Nanobody substitutions at a helical site on Gordonia TetR

A glutamate set in a helix, with a histidine beside it and a patch of alanines just beyond, marks the site on the regulatory protein TetR from Gordonia. The binder is a 120-residue nanobody that initially meets this glutamate with its CDR2 loop. All structures and binding effects are computed, not measured, and may be mistaken.

Target sequence: MASTTALDGTTVRGRLLEAMLVCLDERGYRATTIADIVRAARTSKRSFYEQFTDKQECYLELLGSVNHELLAAIEAAVDQGAPWREQVRQAVHAYIAVCESHPSITRSWIRELPALGDVARAVQLASLESFTELMARLTSTEQFRAARIEPIARETAVIIWGGIRELAASTLEDGRPLRTLEESAVAACLALTAAGRST

Starting binder: QVQLVESGGGLVQAGGSLRLSCAASGFTFDYDLMAWYRQAPGKQRELVAAIFPFNIKLYADFVKGRFTISRGNAKNTVYLQMNSLSVEDTAVYYCATIKYNENHSSSRYWGQGTQVTVSS

Numbering is sequential along each chain and follows no antibody scheme. Each candidate carries substitutions in the parent, meaning the best binder so far.

1. Tyr31Ile replaces a CDR1 tyrosine that has no stable contact with the target. Once it is made, the binder is predicted to grip more loosely than the parent. Ile31 also makes no lasting contact. The framework gains contacts with target Ala76, Ala77 and Gly81, while CDR3 loses hydrogen bonds to target Ala76 and Arg137, so the cost may be indirect.

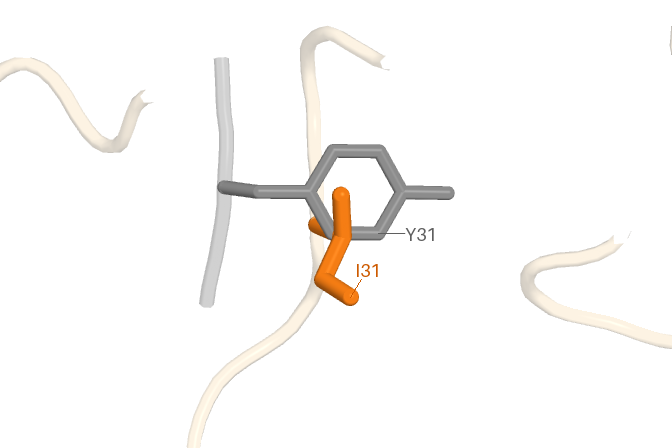
Tyr31Ile, with the old side chain gray and the new one orange; target residues, blue in other close-ups, are too distant to be drawn. In every panel, a dashed line is a polar contact in that particular model; some don't hold up in repeat predictions, and the text doesn't count them.

2. The binder is altered by Phe54Leu, at a CDR2 position lying against target Leu7, Leu17, Glu18, Leu21 and Leu62. Its predicted grip is thereby tightened. Leu54 touches target Leu7, Val66 and Glu69, and its backbone hydrogen-bonds to Glu69 and His102. The smaller hydrophobic side chain may let the loop settle where its backbone can engage. This candidate becomes the parent.

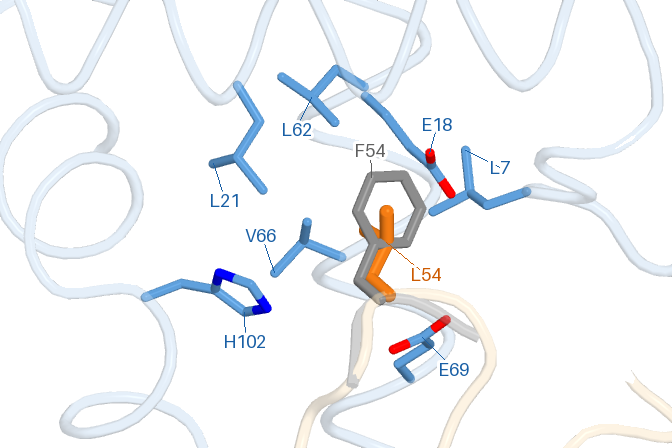
Phe54Leu with target Leu7, Glu18, Leu21, Leu62, Val66, Glu69 and His102.

3. Ile56Leu changes a CDR2 residue that contacts target Glu69, Val98, Ser101 and His102. The modelled interaction suffers greatly. The binder shifts, Leu56 retains only Glu69 and Val98, and binder Leu54 loses its bond to target His102. Because the two side chains are isomers, shape probably matters here as well as hydrophobicity.

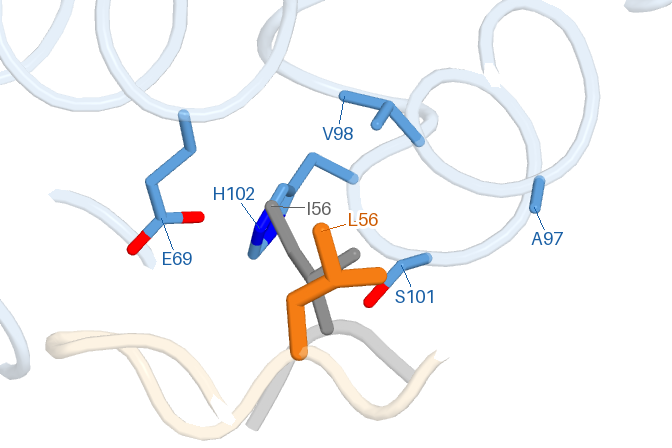
Ile56Leu with target Glu69, Ala97, Val98, Ser101 and His102.

4. Tyr100Leu removes a CDR3 ring that rests on target Ala72, Glu75 and Ala76. The variant's computed grip loosens. Leu100 exchanges target Ala76 for His68, and binder His104 no longer lies against target Arg137. A flat aromatic ring may cover this helical surface better than a branched chain does.

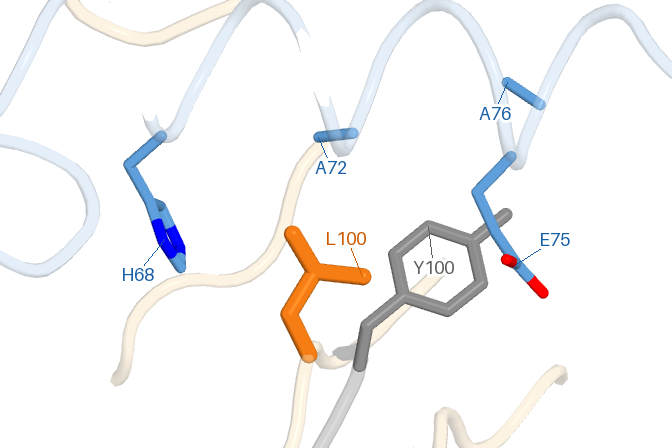
Tyr100Leu with target His68, Ala72, Glu75 and Ala76.

5. Phe52Tyr/Leu58Asn alters two CDR2 residues, the first touching target Glu69, Ala72 and Ala73, the second target Ala73, Ala77 and Ala94. Predicted affinity decreases sharply. No reliable bound arrangement emerges, so new contacts cannot be assigned. Both substitutions bring polar groups to an alanine-rich surface, a plausible cost that this pair alone cannot apportion.

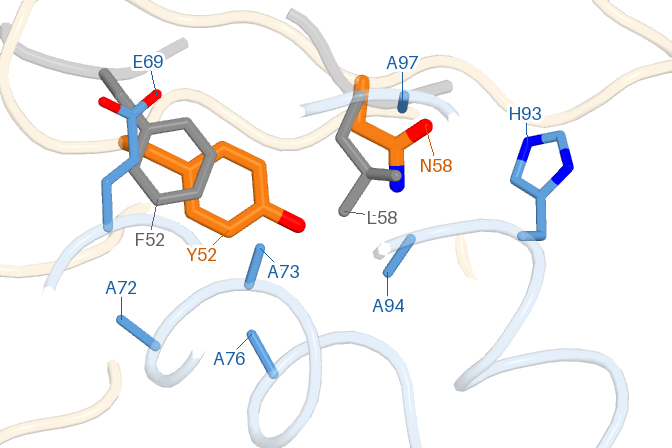
Phe52Tyr/Leu58Asn with target residues including Glu69, Ala72, Ala73 and Ala94.

6. Tyr100Glu puts an acid in place of the ring on target Ala72, Glu75 and Ala76. Against the parent, the variant loses heavily on predicted affinity. Glu100 touches only target His68 and sits near the like charge of target Glu75. Repulsion, added to the loss of the ring, would explain why it fares worse than leucine.

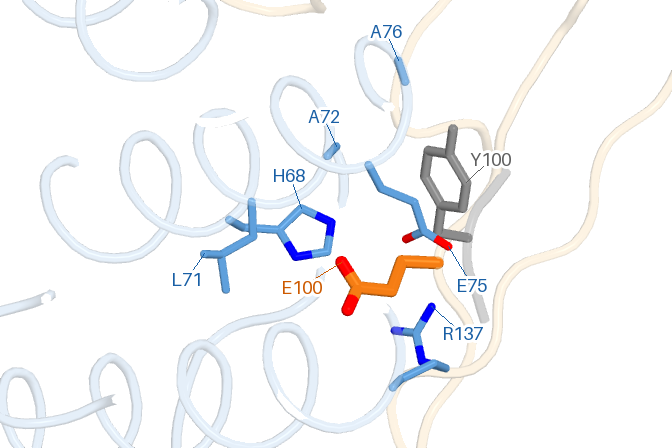
Tyr100Glu with target His68, Leu71, Ala72, Glu75, Ala76 and Arg137.

7. Phe52Tyr, now alone, adds a hydroxyl to the ring that meets target Glu69, Ala72 and Ala73. With this change, the binder is expected to hold the target far more loosely than the parent does. Its placement is again uncertain. The site may lack room for a longer, polar-tipped ring. This substitution could account for candidate 5, leaving the effect of Leu58Asn unresolved.

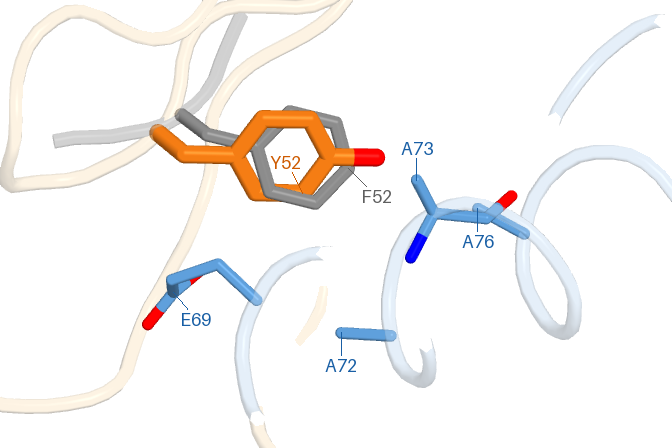
Phe52Tyr with target Glu69, Ala72, Ala73 and Ala76.

8. The binder is altered by Asp30Asn/Pro53Ile, where the CDR1 aspartate grazes target Thr4 and the CDR2 proline contacts target Leu7. Its modelled grip is loosened. Asn30 brushes target Thr5 and Ile53 still meets Leu7, so the contacts do not explain the result. Proline may help hold the loop's shape, but neither substitution is tested alone.

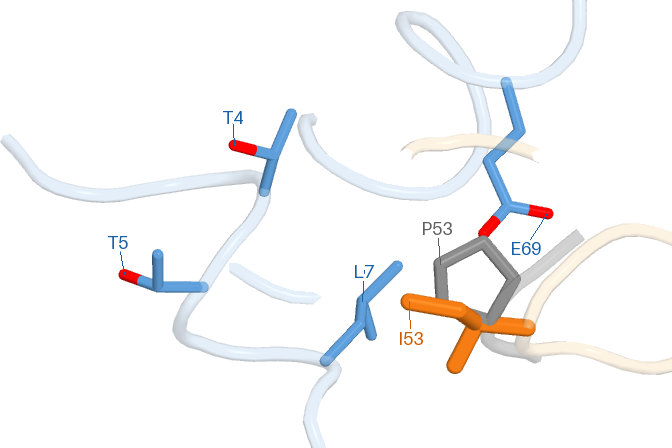
Pro53Ile with target Thr4, Thr5, Leu7 and Glu69.

9. Phe52Thr/His104Gly replaces the ring on target Glu69, Ala72 and Ala73, along with a CDR3 histidine that touches and hydrogen-bonds to target Arg137. The predicted interaction benefits greatly. Thr52 hydrogen-bonds to target Glu69, and Gly104 bonds to Arg137 through its backbone. The binder shifts, bringing its Leu33 onto target Ala72, Ala73 and Ala76 while giving up a few CDR2 contacts. A small hydroxyl side chain plausibly satisfies the glutamate and frees the alanines for Leu33, although the credit belongs to the pair. Both substitutions are carried forward in the new parent.

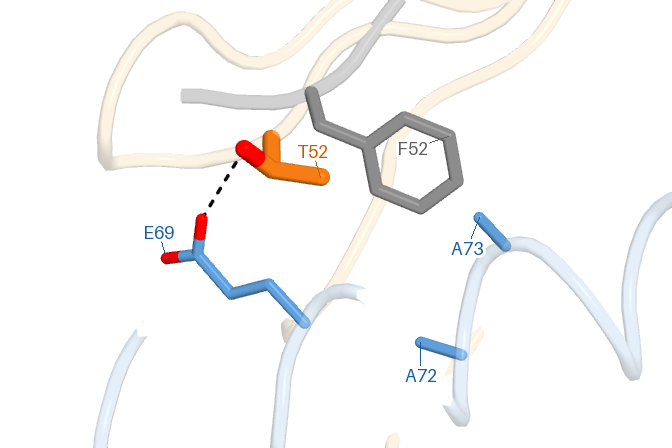
Phe52Thr with target Glu69, Ala72 and Ala73.

10. Asp32His/Leu33Ala changes the CDR1 aspartate that hydrogen-bonds to target His68 and the leucine covering target Ala72, Ala73 and Ala76. The computed grip loosens severely, and the complex has no well-defined arrangement. Losing the histidine's acidic partner, the cover over the alanines, or both could be responsible.

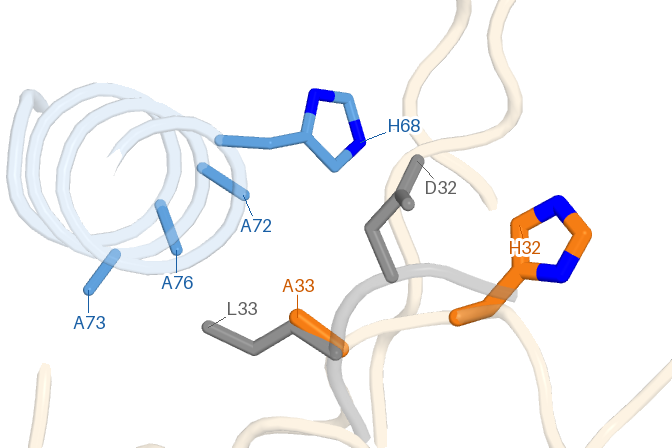
Asp32His/Leu33Ala with target His68, Ala72, Ala73 and Ala76.

11. Thr52Ser/Ser105Asn alters the threonine bonded to target Glu69 and a CDR3 serine in marginal contact with target Arg137. Predicted affinity decreases. Ser52 keeps the hydrogen bond, and Asn105 only skims target Glu75 and Arg137. Two backbone hydrogen bonds appear elsewhere, but binder Leu33, Pro53 and Leu54 each lose a contact. Threonine's methyl group may support the surrounding packing, though Asn105 could also contribute.

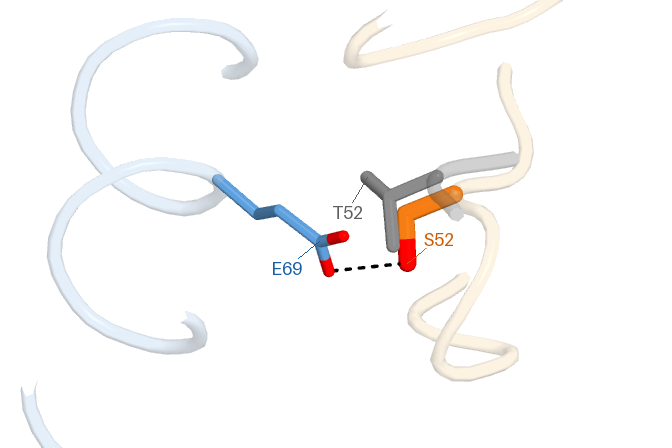
Thr52Ser with target Glu69.

12. Ser105Ile changes only the serine at the edge of target Arg137. Against the parent, the variant roughly ties on predicted affinity and is not retained. Ile105 finds no steady partner, suggesting that this position offers little surface for a hydrophobic group to bury.

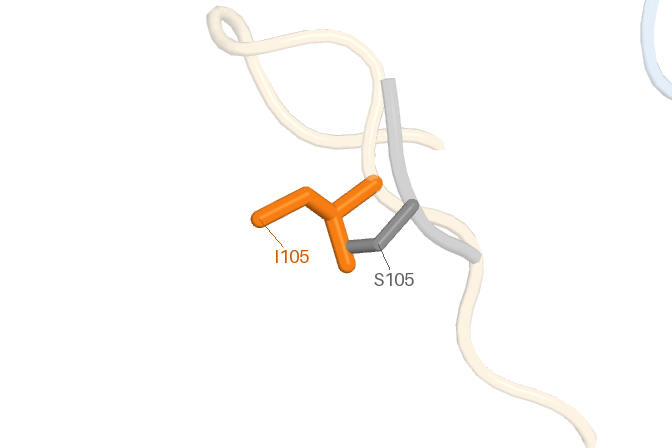
Ser105Ile, with the parent overlaid on the new pose and no target residue near enough to draw.

13. Ile56Phe/Leu58Asn replaces an isoleucine now against target Leu21, Val66, Val98 and His102, and a leucine against target Ala73, Ala94 and Val98. Once both changes are made, the binder is predicted to grip far more loosely than the parent. Phe56 trades target Leu21 for Ser101, Asn58 touches only target Ala94 and Ala97, and the salt bridge from binder Arg71 to target Glu18 disappears. Extra bulk at 56 and polarity at 58 may each fit this largely nonpolar patch poorly.

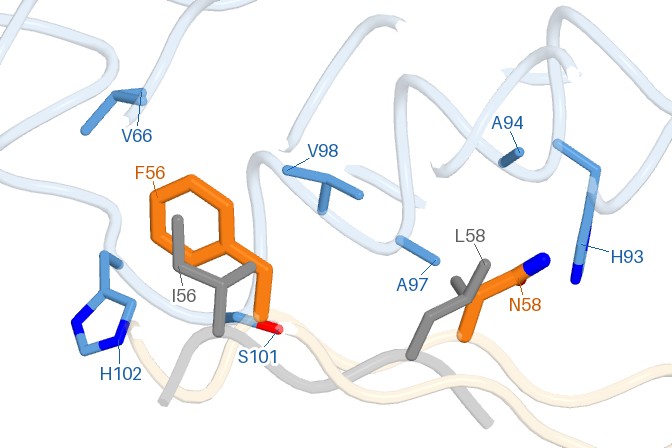
Ile56Phe/Leu58Asn with target residues including Val66, Ala94, Ala97, Val98, Ser101 and His102.

14. The binder is altered by Tyr100Phe, removing the hydroxyl from a ring that now contacts target His68 and Leu134. Its predicted grip is kept about as it was, and the parent stands. In a shifted pose, Phe100 retains both contacts and adds target Leu71, Ala72 and Glu75, while other contacts come and go. Together with the leucine and glutamate results on the earlier parent, this suggests that the ring matters more than its hydroxyl.

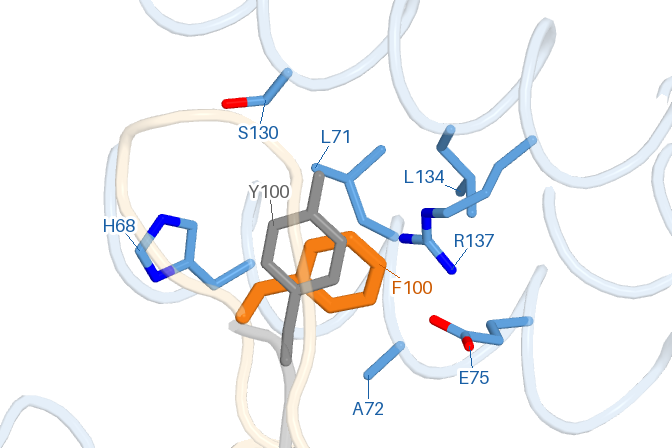
Tyr100Phe with target residues including His68, Leu71, Ala72, Glu75 and Leu134.

15. Leu33Met/Arg108Met changes the leucine over target Ala72, Ala73 and Ala76 and a CDR3 arginine that hydrogen-bonds to the backbone of target Glu75. The modelled interaction suffers greatly. Met33 reaches the same alanines, but Met108 has no stable contact, and CDR2 loses packing against target Leu17, Leu21 and Val66. The missing arginine bond is a plausible cause, though a poorer fit of the flexible Met33 cannot be excluded.

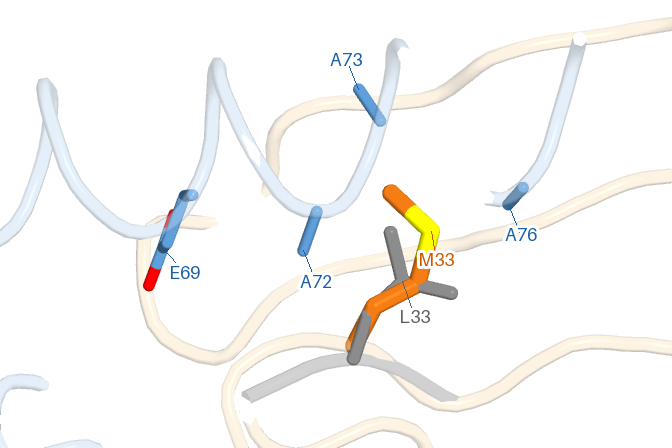
Leu33Met with target Glu69, Ala72, Ala73 and Ala76.

16. Ile56Tyr/Glu102Tyr replaces the isoleucine among target Leu21, Val66, Val98 and His102, and a CDR3 glutamate with no persistent contact. The variant's expected grip loosens drastically, and the binder cannot be placed with confidence. Crowding at position 56 would agree with the shape preference seen there earlier, but the role of Tyr102 is not separated.

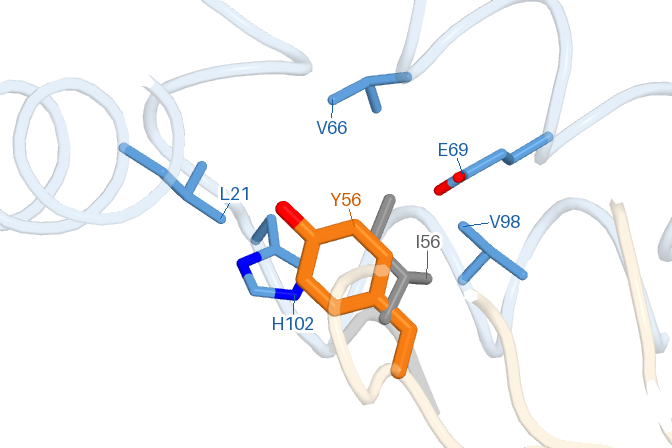
Ile56Tyr with target Leu21, Val66, Glu69, Val98 and His102.

17. Gly104Ala adds a methyl group to the residue whose backbone bonds to target Arg137. Predicted affinity is approximately maintained, and the parent is kept. Ala104 lacks that bond but touches target Ser130 and Glu133, which may offset both this loss and some reduced packing elsewhere.

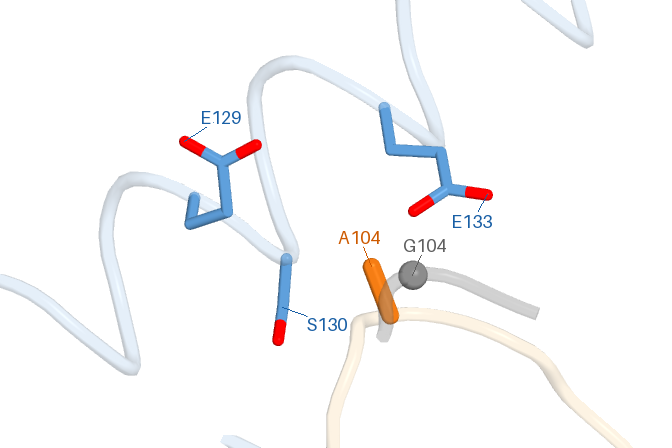
Gly104Ala, with the parent overlaid on the new pose, beside target Glu129, Ser130 and Glu133.

The best design overall is candidate 9, which carries Phe52Thr/Phe54Leu/His104Gly. It is predicted to bind far better than the starting design, and its interface is modelled with confidence.

Final binder: QVQLVESGGGLVQAGGSLRLSCAASGFTFDYDLMAWYRQAPGKQRELVAAITPLNIKLYADFVKGRFTISRGNAKNTVYLQMNSLSVEDTAVYYCATIKYNENGSSSRYWGQGTQVTVSS

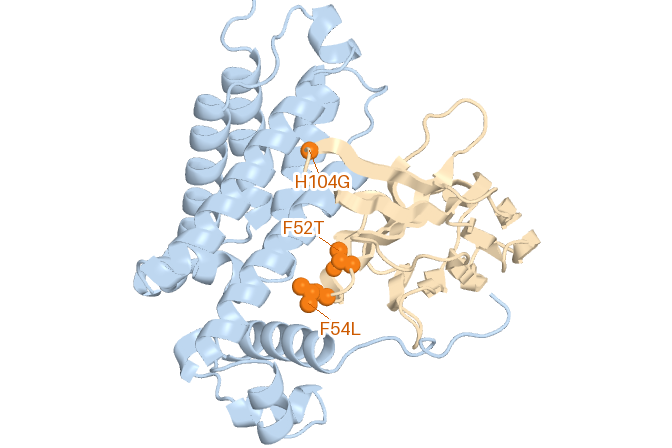
The final complex, with the target pale blue, the binder pale orange and the Phe52Thr/Phe54Leu/His104Gly substitutions as orange spheres.

The predictions favor a binder whose CDR2 fits closely around target Glu69 and the neighboring hydrophobic surface. On the binder, this means a small hydrogen-bonding threonine at 52 (introduced together with glycine at 104), leucine in preference to phenylalanine at 54, and isoleucine at 56, where even leucine is costly. They also favor keeping binder Asp32 against target His68, binder Leu33 and Leu58 over the target's alanines, binder Pro53 in the loop and binder Arg108 on the backbone of target Glu75, although the evidence for these five comes only from paired substitutions.

In CDR3, the predictions favor an aromatic ring at 100, either tyrosine or phenylalanine, and tolerate alanine at 104 or isoleucine at 105. They argue against tyrosine at 52, an acid at 100 near target Glu75, and probably large rings at 56 or a polar residue at 58. Positions without direct contacts also call for care, since replacing binder Tyr31 with isoleucine weakens predicted binding.